# Tuning a minibinder against a CopZ zinc binding domain-containing protein

The target was a bacterial CopZ zinc binding domain-containing protein, or possibly a single domain of it.

Target sequence: MSDCCKPTNHSESVLCPSCNHKGKRIQLITLKSLLLPNALVKLDVRTTYYFCSTPSCNVVYFNEDGLIFQQHDLKVPVFQKDENLDTPVCYCFDWTRRKLNEAFDTDNDNKVINSISTHMKENRCGCEVNNPQGSCCLGNVKAYVKSLRAENVE

Its binding site combined a small nonpolar patch (M120, C136 and L138), a helical stretch bearing G139, N140 and A143, and a lysine-rich rim that included K24, K121, K142 and K146. The binder was a helical protein of 86 residues.

Starting sequence: SRRYAIRELRSLLIKHEEEVVEALRFYHKISEEKIAEAIRLMRNDAEKFLDFLNDNGIDAENLVYSLEIPDSDKDRMLAAIRIIEQ

A model of the two together, with the target as the first chain:
């Protein structure tokens, strides 16, 4: 009886039903843009959706009622969920892991990062409809490049 | 401790307020009204600032990685966020 449940609030319903990690809120337009047609017909537009970023988890989106969408329900690969070299880290400008590796290997990684930053400041990026996470990719690109530096440190 | 991590994050948010605001404005297209709220939260309640980020679909660690600040300060911010969000 020491388990006194708090009044109902939505923070507990934001956990991924598969991995129990907290999801990040995502706009409905992202799901509308990126779900394949056979998944899109299941979309409940009256609920709040969340993105699951856990690498080992197959769930990409879930709502407060436990409806889920998995990697195979999307039009594009989700870079948090695989390690494929052809999966974009920056979806709007098609910066894949392979292209970022090549830029890093030729000391052009800073030029790529500056290019993405410029495009974002010029309002060219549509991450809310192109990126499965529904948000800016610049942090993901910088983190990926940083991980390449760590692999080369002795 | 969690309380220490909240103080640590708040201190770093204040130190780098300009860079955080620029990222919110230009990378995440946050309106000026919401920028004013973000600034109030950064100065006064780092935990609610993290809630503000999530409510606006912004991954807190991705925001930190995007900042034009020293890597040591990024690492401190990341460590604090990870403790707070456990």
């Amino acid at each position: 009886m020491s388990d006194c449940c708090k009044p109902t609030n939505h923070s507990e319903s934001v956990l991924c039903p598969s991995c129990n990690h907290k999801g990040k809120r995502i706009q409905l337009i992202t799901l509308k843009s990126l779900l394949l047609p056979n998944a899109l017909v299941k979309l409940d537009v009256r609920t709040t959706y969340y993105f699951c970023s856990t690498p080992s988890c197959n769930v990409v989106y879930f709502n407060e009622d436990g409806l889920i969408f998995q990697q195979h329900d999307l039009k594009v690969p989700v870079f948090q969920k695989d390690e494929n070299l052809d999966t974009p880290v920056c979806y709007c400008f098609d910066w894949t892991r392979r292209k970022l590796n090549e830029a890093f290997d030729t000391d052009n990684d800073n030029k790529v990062i500056n290019s993405i930053s410029t495009h974002m400041k010029e309002n060219r990026c549509g991450c809310e409809v192109n990126n499965p996470q529904g948000s800016c990719c610049l942090g993901n690109v910088k983190a990926y490049v940083k991980s390449l530096r760590a692999e080369n440190v002795e | 401790s969690r309380r220490y991590a909240i103080r640590e994050l708040r201190s770093l948010l204040i130190k780098h307020e300009e860079e955080v605001v620029e990222a919110l404005r230009f990378y995440h297209k946050i309106s000026e009204e919401k920028i004013a709220e973000a600034i109030r939260l950064m100065r006064n309640d780092a935990e609610k600032f993290l809630d503000f980020l999530n409510d606006n679909g912004i991954d807190a660690e991705n925001l930190v990685y995007s900042l034009e600040i020293p890597d040591s300060d990024k690492d401190r911010m990341l460590a604090a966020i990870r403790i707070i969000e456990q």

In the starting complex, Y27 on the binder's first helix lay against the nonpolar patch and hydrogen-bonded to target S117. Binder N62, Y65 and S66 on helix 4 covered the target from L138 to A143, while binder E22, E68 and D75 formed salt bridges with target K121, K142 and K146, respectively.

All structures and binding effects here were computed with a model, not measured. Each mutant was built from, and compared with, the current lead, meaning the best design up to that point.

Mutant 1. Against the target, E68->Y made for a worse predicted binder. The glutamate, in the loop after helix 4, had formed a salt bridge with target K142. Tyrosine rested against that lysine and hydrogen-bonded to target S117, but these neutral contacts apparently did not repay the loss of the charge pair. The starting design remained the lead.

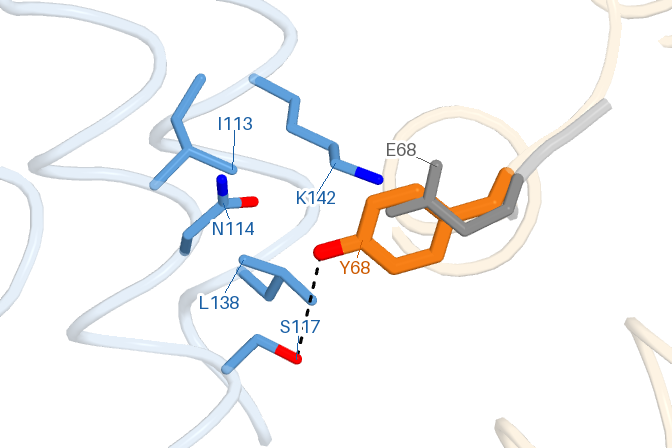
E68->Y is shown near target S117, L138 and K142, with the old side chain in gray, the new one in orange and target residues in blue. Here and below, any dashes link polar atoms that lie close in one sampled model; the text follows the consensus of the predictions, so the two can differ.

Mutant 2. For binding to the target, K29->L + I58->F + E68->A was predicted to be highly detrimental. All three positions lay in loops, where K29 had hydrogen-bonded to target N123, I58 had grazed target K24, and E68 had paired with target K142. The new side chains could supply neither polar interaction, but the mutant could not be placed reliably on the target, so the cause remained uncertain. It was discarded.

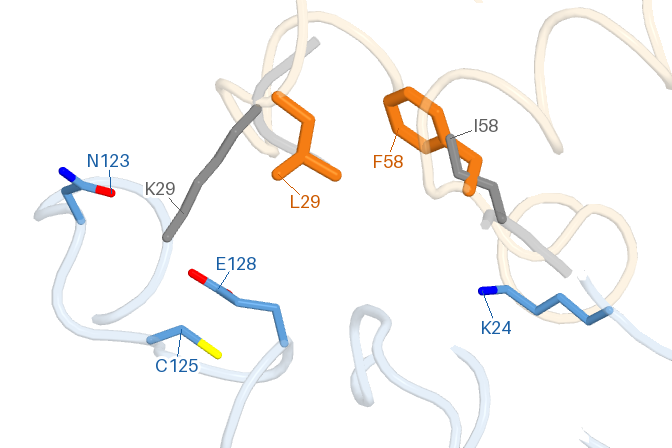
K29->L and I58->F are shown with target K24, N123, C125 and E128.

Mutant 3. In the I14->V variant, predicted recognition of the target was essentially intact. Neither residue at this helix 1 position made a lasting contact with the target, so trimming a single carbon presumably mattered little to the interface. The replacement was not adopted.

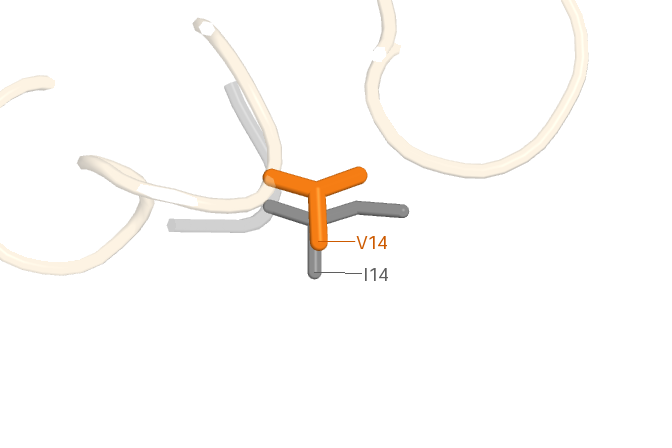
I14->V is shown with no target residue close enough to be drawn.

Mutant 4. D71->E on the target: a predicted improvement. The aspartate on helix 5 had no stable partner, whereas glutamate formed a salt bridge with target K146. Both carry the same charge, so the likely difference was reach, with one extra methylene bringing the carboxylate to the lysine. This mutant became the current lead.

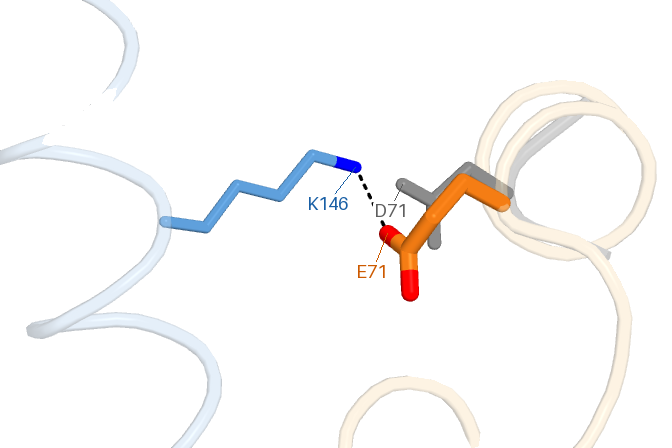
D71->E is shown beside target K146.

Mutant 5. As a result of F26->V + F52->W + K74->Q + I83->E, predicted affinity toward the target was gained. On helix 1, V26 settled against target K121, which the phenylalanine had only brushed. On helix 5, glutamine removed a positive charge close to target K142 and lightly touched target K146. Binder positions 52 and 83 stayed out of the interface. Elsewhere, binder D59 gained a salt bridge with target K24, while binder E22 and Y27 lost their contacts with target K121. Relief of charge repulsion was a plausible contributor, though no replacement was tested alone. All four were carried forward.

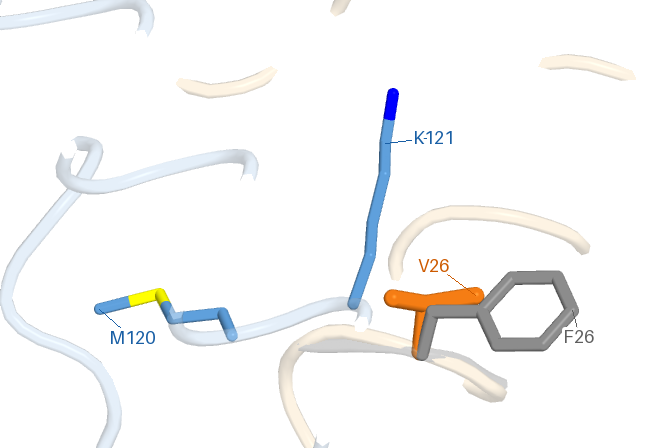
F26->V is shown with target M120 and K121.

Mutant 6. The computed effect of Y27->F + I58->L + D59->P + S66->N on binding was strongly negative. Without its hydroxyl, the ring at binder position 27 still met target M120 and L138 but lost the bond to S117 and the contact with C136. In the loop before helix 4, P59 gave up the salt bridge with target K24, and L58 made no lasting contact. Binder N66 stayed against target L138 and bonded to the backbone of G139 in place of the link to K142. The lost polar interactions may have outweighed new contacts from binder Y65 to target K142 and K146. The lead was unchanged.

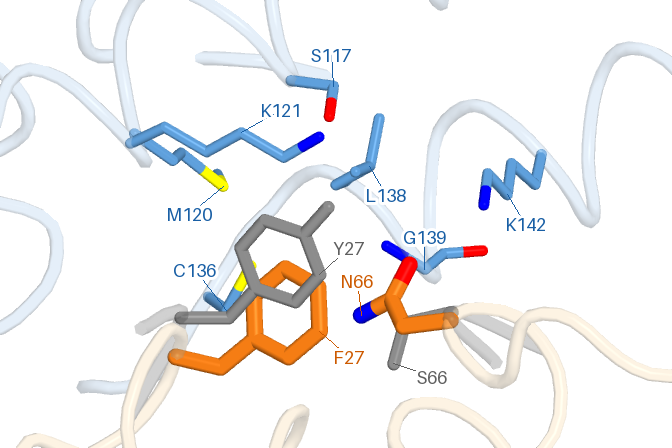
Y27->F and S66->N are shown with target S117, M120, C136, L138, G139 and K142.

Mutant 7. Against the target, K29->G + I39->R + S66->E + I81->V made for a binder predicted to be about unchanged. Glycine lost the hydrogen bond to target N123. Binder E66 lay against target L138 and G139 without the serine's backbone bond to K142, although binder Y65 now leaned on that lysine. Positions 39 and 81 of the binder stayed clear of the target. Neither lost bond seemed indispensable, at least in this combination, and none of the replacements was kept.

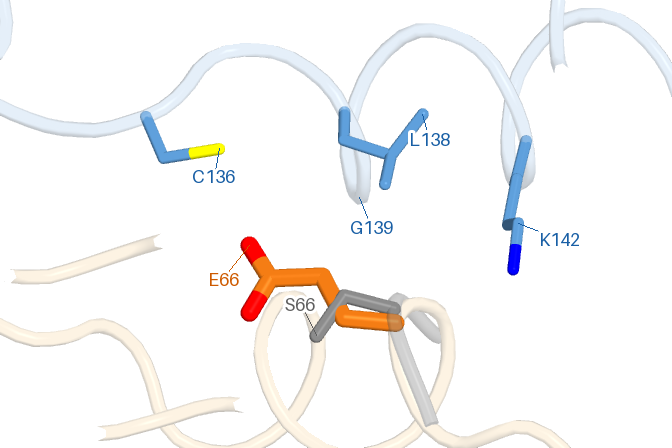
S66->E is shown with target C136, L138, G139 and K142.

Mutant 8. For binding to the target, S66->Y was computed to be severely detrimental. Serine had fitted against target L138, with its backbone bonded to target K142. The tyrosine instead met target M120 and C136, while binder Y27 lost its hold on C136 and L138 and took over from binder V26 at target K121. The new ring probably competed with Y27 for the nonpolar patch. Added hydrogen bonds from binder N54 and D55 to target R25 did not compensate, and serine was retained.

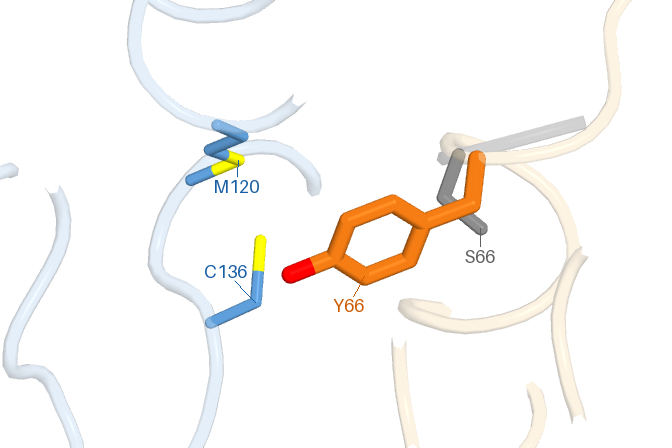
S66->Y is shown with target M120 and C136, with the old binder laid onto the new pose.

Mutant 9. In the H28->L + D51->H + D55->N + G57->Q variant, modelled recognition of the target was much poorer. Leucine preserved the contact with target C136, and the two helix 3 replacements still only skimmed target K22 and R25. The loop glutamine reached target R25, I26 and Q27, bonding to the backbone of the last two. Meanwhile, binder Y27, K29 and S66 lost contacts with target C136, N123 and L138, respectively. New contacts at the edge may have come at the expense of the center, and removing two acids near basic residues may also have hurt. The mutant was dropped.

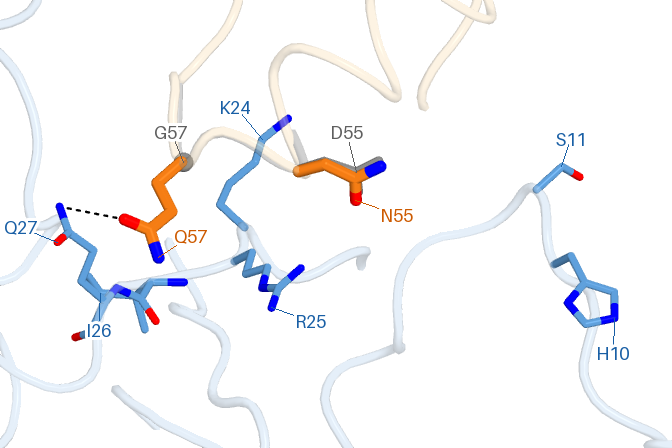
G57->Q and D55->N are shown with target K24, R25, I26 and Q27.

Mutant 10. Y27->P + N62->D + L67->A + E68->D on the target: a large predicted impairment. In the lead, Y27 covered the nonpolar patch, and N62 hydrogen-bonded to the backbone of target C136, G139 and N140 and to the N140 side chain. Binder L67 and E68 by then only grazed target K142. No dependable complex emerged for the mutant, so any explanation rested on chemistry alone: proline removes the ring and can disrupt a helix, and aspartate lacks the amide that donates hydrogen bonds. The current lead stood.

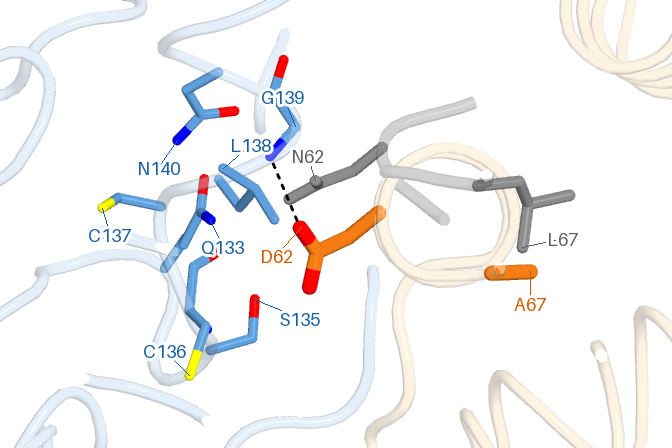
N62->D and L67->A are shown with target S135, C136, L138, G139 and N140.

Mutant 11. As a result of S72->E, predicted affinity was neither appreciably gained nor lost. This helix 5 position had no lasting target contact before or after, although nearby binder Q74 picked up a hydrogen bond to target K146. An extra acid without a partner seemed to offer little, and it was not retained.

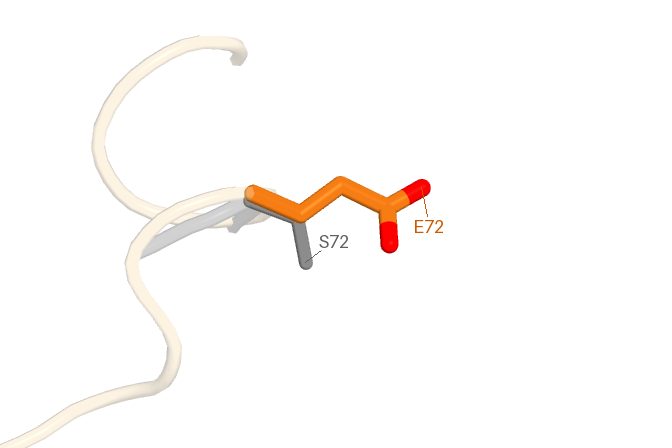
S72->E is shown with no target residue near enough to appear.

Mutant 12. The modelled effect of Y4->M on binding was roughly neutral. Near the start of helix 1, neither the aromatic ring nor the flexible methionine engaged the target, which probably explained the indifference. The lead kept its tyrosine.

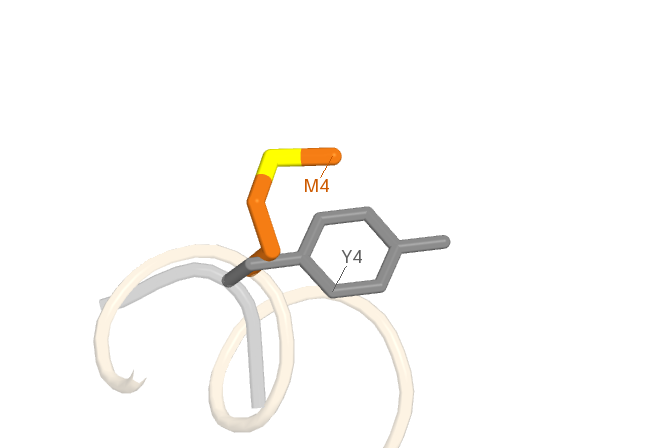
Y4->M is shown with no target residue within drawing range.

Mutant 13. Against the target, I14->V + I30->L + E85->R made for a better predicted binder. These positions lay in helix 1, the following loop and helix 5, and none held a stable target contact before or after. Elsewhere, the backbone of binder G57 gained a hydrogen bond to target K24, binder D59 lost its packing and salt bridge with that lysine, and binder H28 loosened from target C136. The contacts did not clearly explain the gain, and I14->V alone had been neutral in an earlier lead. All three replacements entered the current lead.

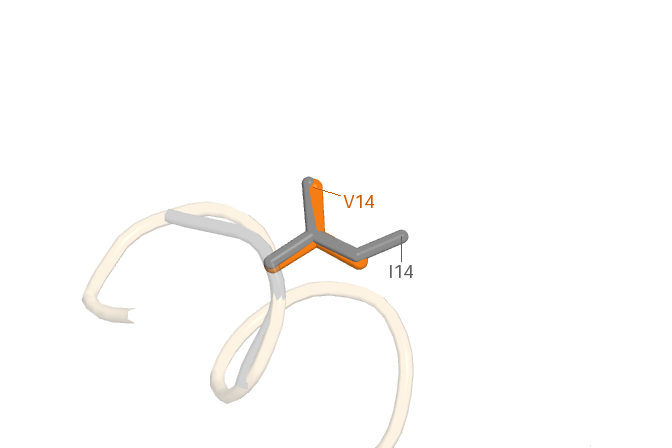
I14->V is shown in close-up, with no target residue near enough to be drawn.

Mutant 14. For binding to the target, V26->D + Y27->D + W52->F + R85->E was predicted to be strongly detrimental. Binder D26 scarcely reached target K121, and D27 kept only target C136, losing S117, M120 and L138. The reversions at binder positions 52 and 85 made no lasting contact, and the bond from binder G57 to target K24 disappeared. A short, charged side chain was probably a poor substitute for a ring on a nonpolar surface, though its share of the loss was not isolated. The mutant was rejected.

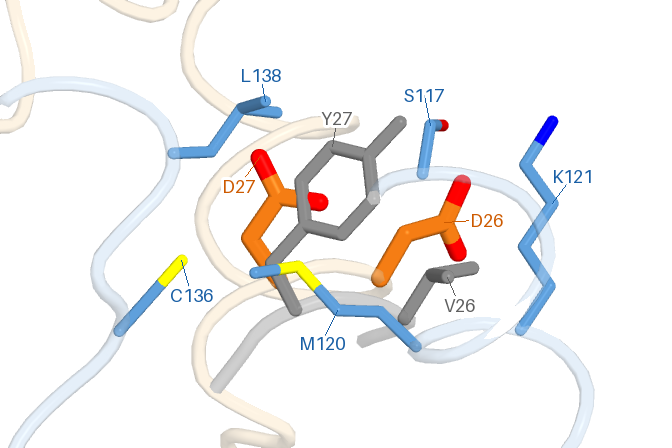
Y27->D and V26->D are shown with target S117, M120, K121, C136 and L138.

Mutant 15. In the G57->Q + Y65->V + S66->V + L67->Y variant, computed recognition of the target was far poorer. In the lead, the backbones of G57 and S66 bonded to target K24 and K142, Y65 lay over target G139 and A143, and L67 brushed target K142. The mutant's placement was too uncertain to assign contacts. Losing the flexible glycine or the broad ring could have contributed, as could putting two beta-branched valines into helix 4. Nothing was carried forward.

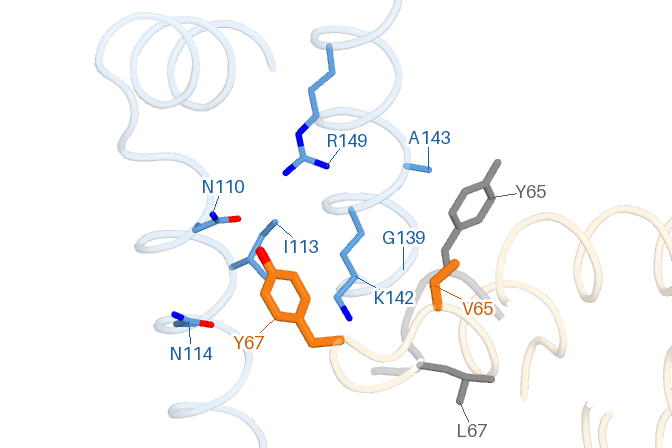
Y65->V and L67->Y are shown with target I113, N114, G139, K142 and A143.

Mutant 16. N54->R + I58->D + N62->S on the target: a severe impairment, by prediction. On helix 3, R54 kept the backbone pairing with target R25 and lay along target K22 to K24, but it lost the hydrogen bond to target G23 and brought a positive charge near K22. Binder D58, like the isoleucine, only grazed target K24. Serine at position 62 appeared too short to sustain the asparagine's hydrogen bonds, and binder S66 slipped off target L138. Both repulsion and the lost network were plausible causes. The lead was retained.

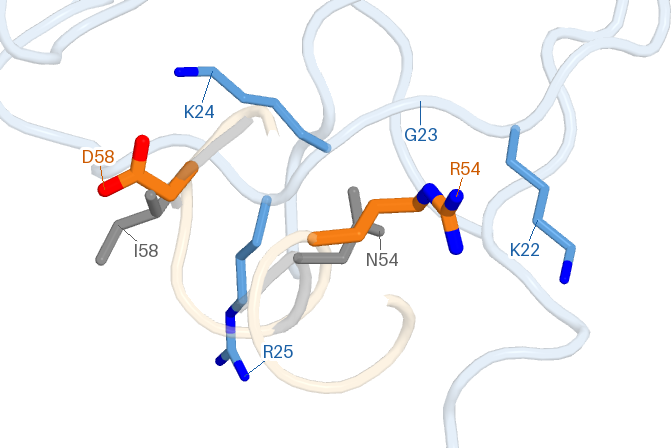
N54->R and I58->D are shown with target K22, G23, K24 and R25.

Mutant 17. As a result of D51->S + Y65->F + E71->Q, predicted affinity toward the target fell. In the current lead, D51 and E71 formed salt bridges with target K22 and K146, and their neutral replacements lost both. Phenylalanine covered target G139 and A143 as tyrosine had, which made the missing charge pairs the likelier explanation. The mutant was set aside.

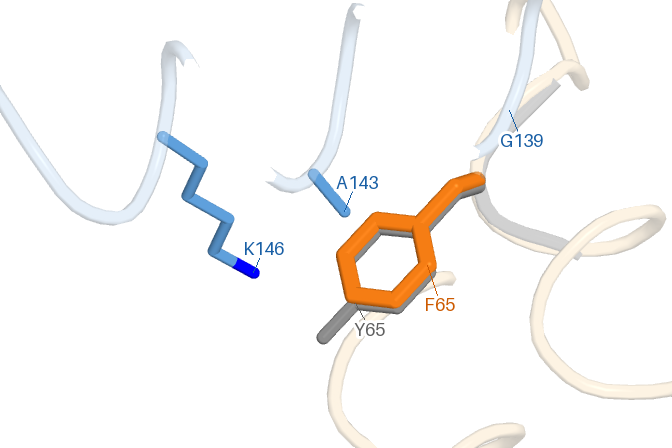
Y65->F is shown with target G139, A143 and K146.

Mutant 18. The predicted effect of H28->S + S66->A + E71->K on binding was strongly negative. Binder H28 had lightly touched target S135 and C136, S66 had met target L138 and K142, and E71 had paired with target K146. No trustworthy arrangement was found for the mutant. Reversing the charge opposite K146 would be expected to turn attraction into repulsion, but the other replacements could have shared the blame. The lead did not change.

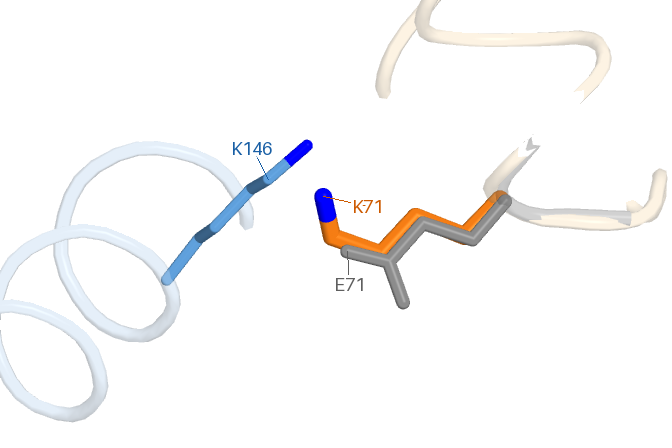
E71->K is shown beside target K146, with the variant laid onto the earlier design's pose.

The best design overall was mutant 13, which was predicted to bind far better than the starting design. It carried I14->V + F26->V + I30->L + F52->W + D71->E + K74->Q + I83->E + E85->R, accumulated from mutants 4, 5 and 13, and its interface was modelled with confidence.

Final sequence: SRRYAIRELRSLLVKHEEEVVEALRVYHKLSEEKIAEAIRLMRNDAEKFLDWLNDNGIDAENLVYSLEIPESDQDRMLAAIREIRQ

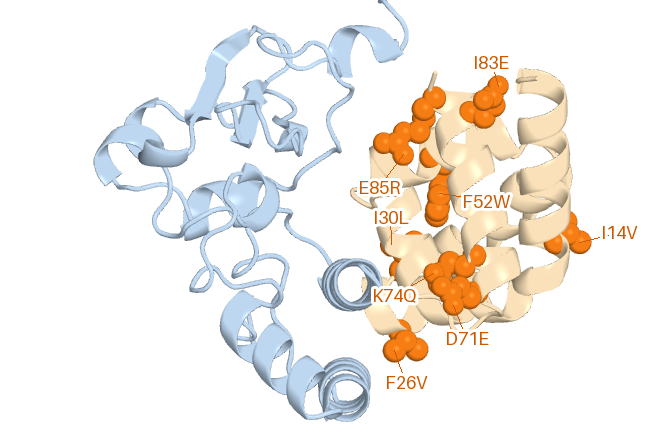
The whole final complex is shown with the target in pale blue, the binder in pale orange and the side chains that differ from the start as orange spheres.

At the center of the site, the predictions favored tyrosine at binder position 27, with a ring for target M120, C136 and L138 and a hydroxyl for S117. They also favored asparagine at 62 to hydrogen-bond with the target backbone, and an aromatic ring at 65 over target G139 and A143, although all three preferences were inferred from combined replacements. Serine suited position 66, where glutamate was tolerated in one combination and a bulky tyrosine was strongly disfavored. Around this core, binder V26 rested on target K121, and binder N54 and G57 held the target segment from G23 to R25.

At the rim, the predictions favored acids able to reach a lysine: most clearly glutamate at binder position 71, which joined D75 at target K146, and probably D51 opposite target K22. They argued against positive charges at binder positions 54, 71 and 74, against trading the ring at 27 for an acid or a proline, and against larger side chains that won new contacts while loosening the hold on the nonpolar patch.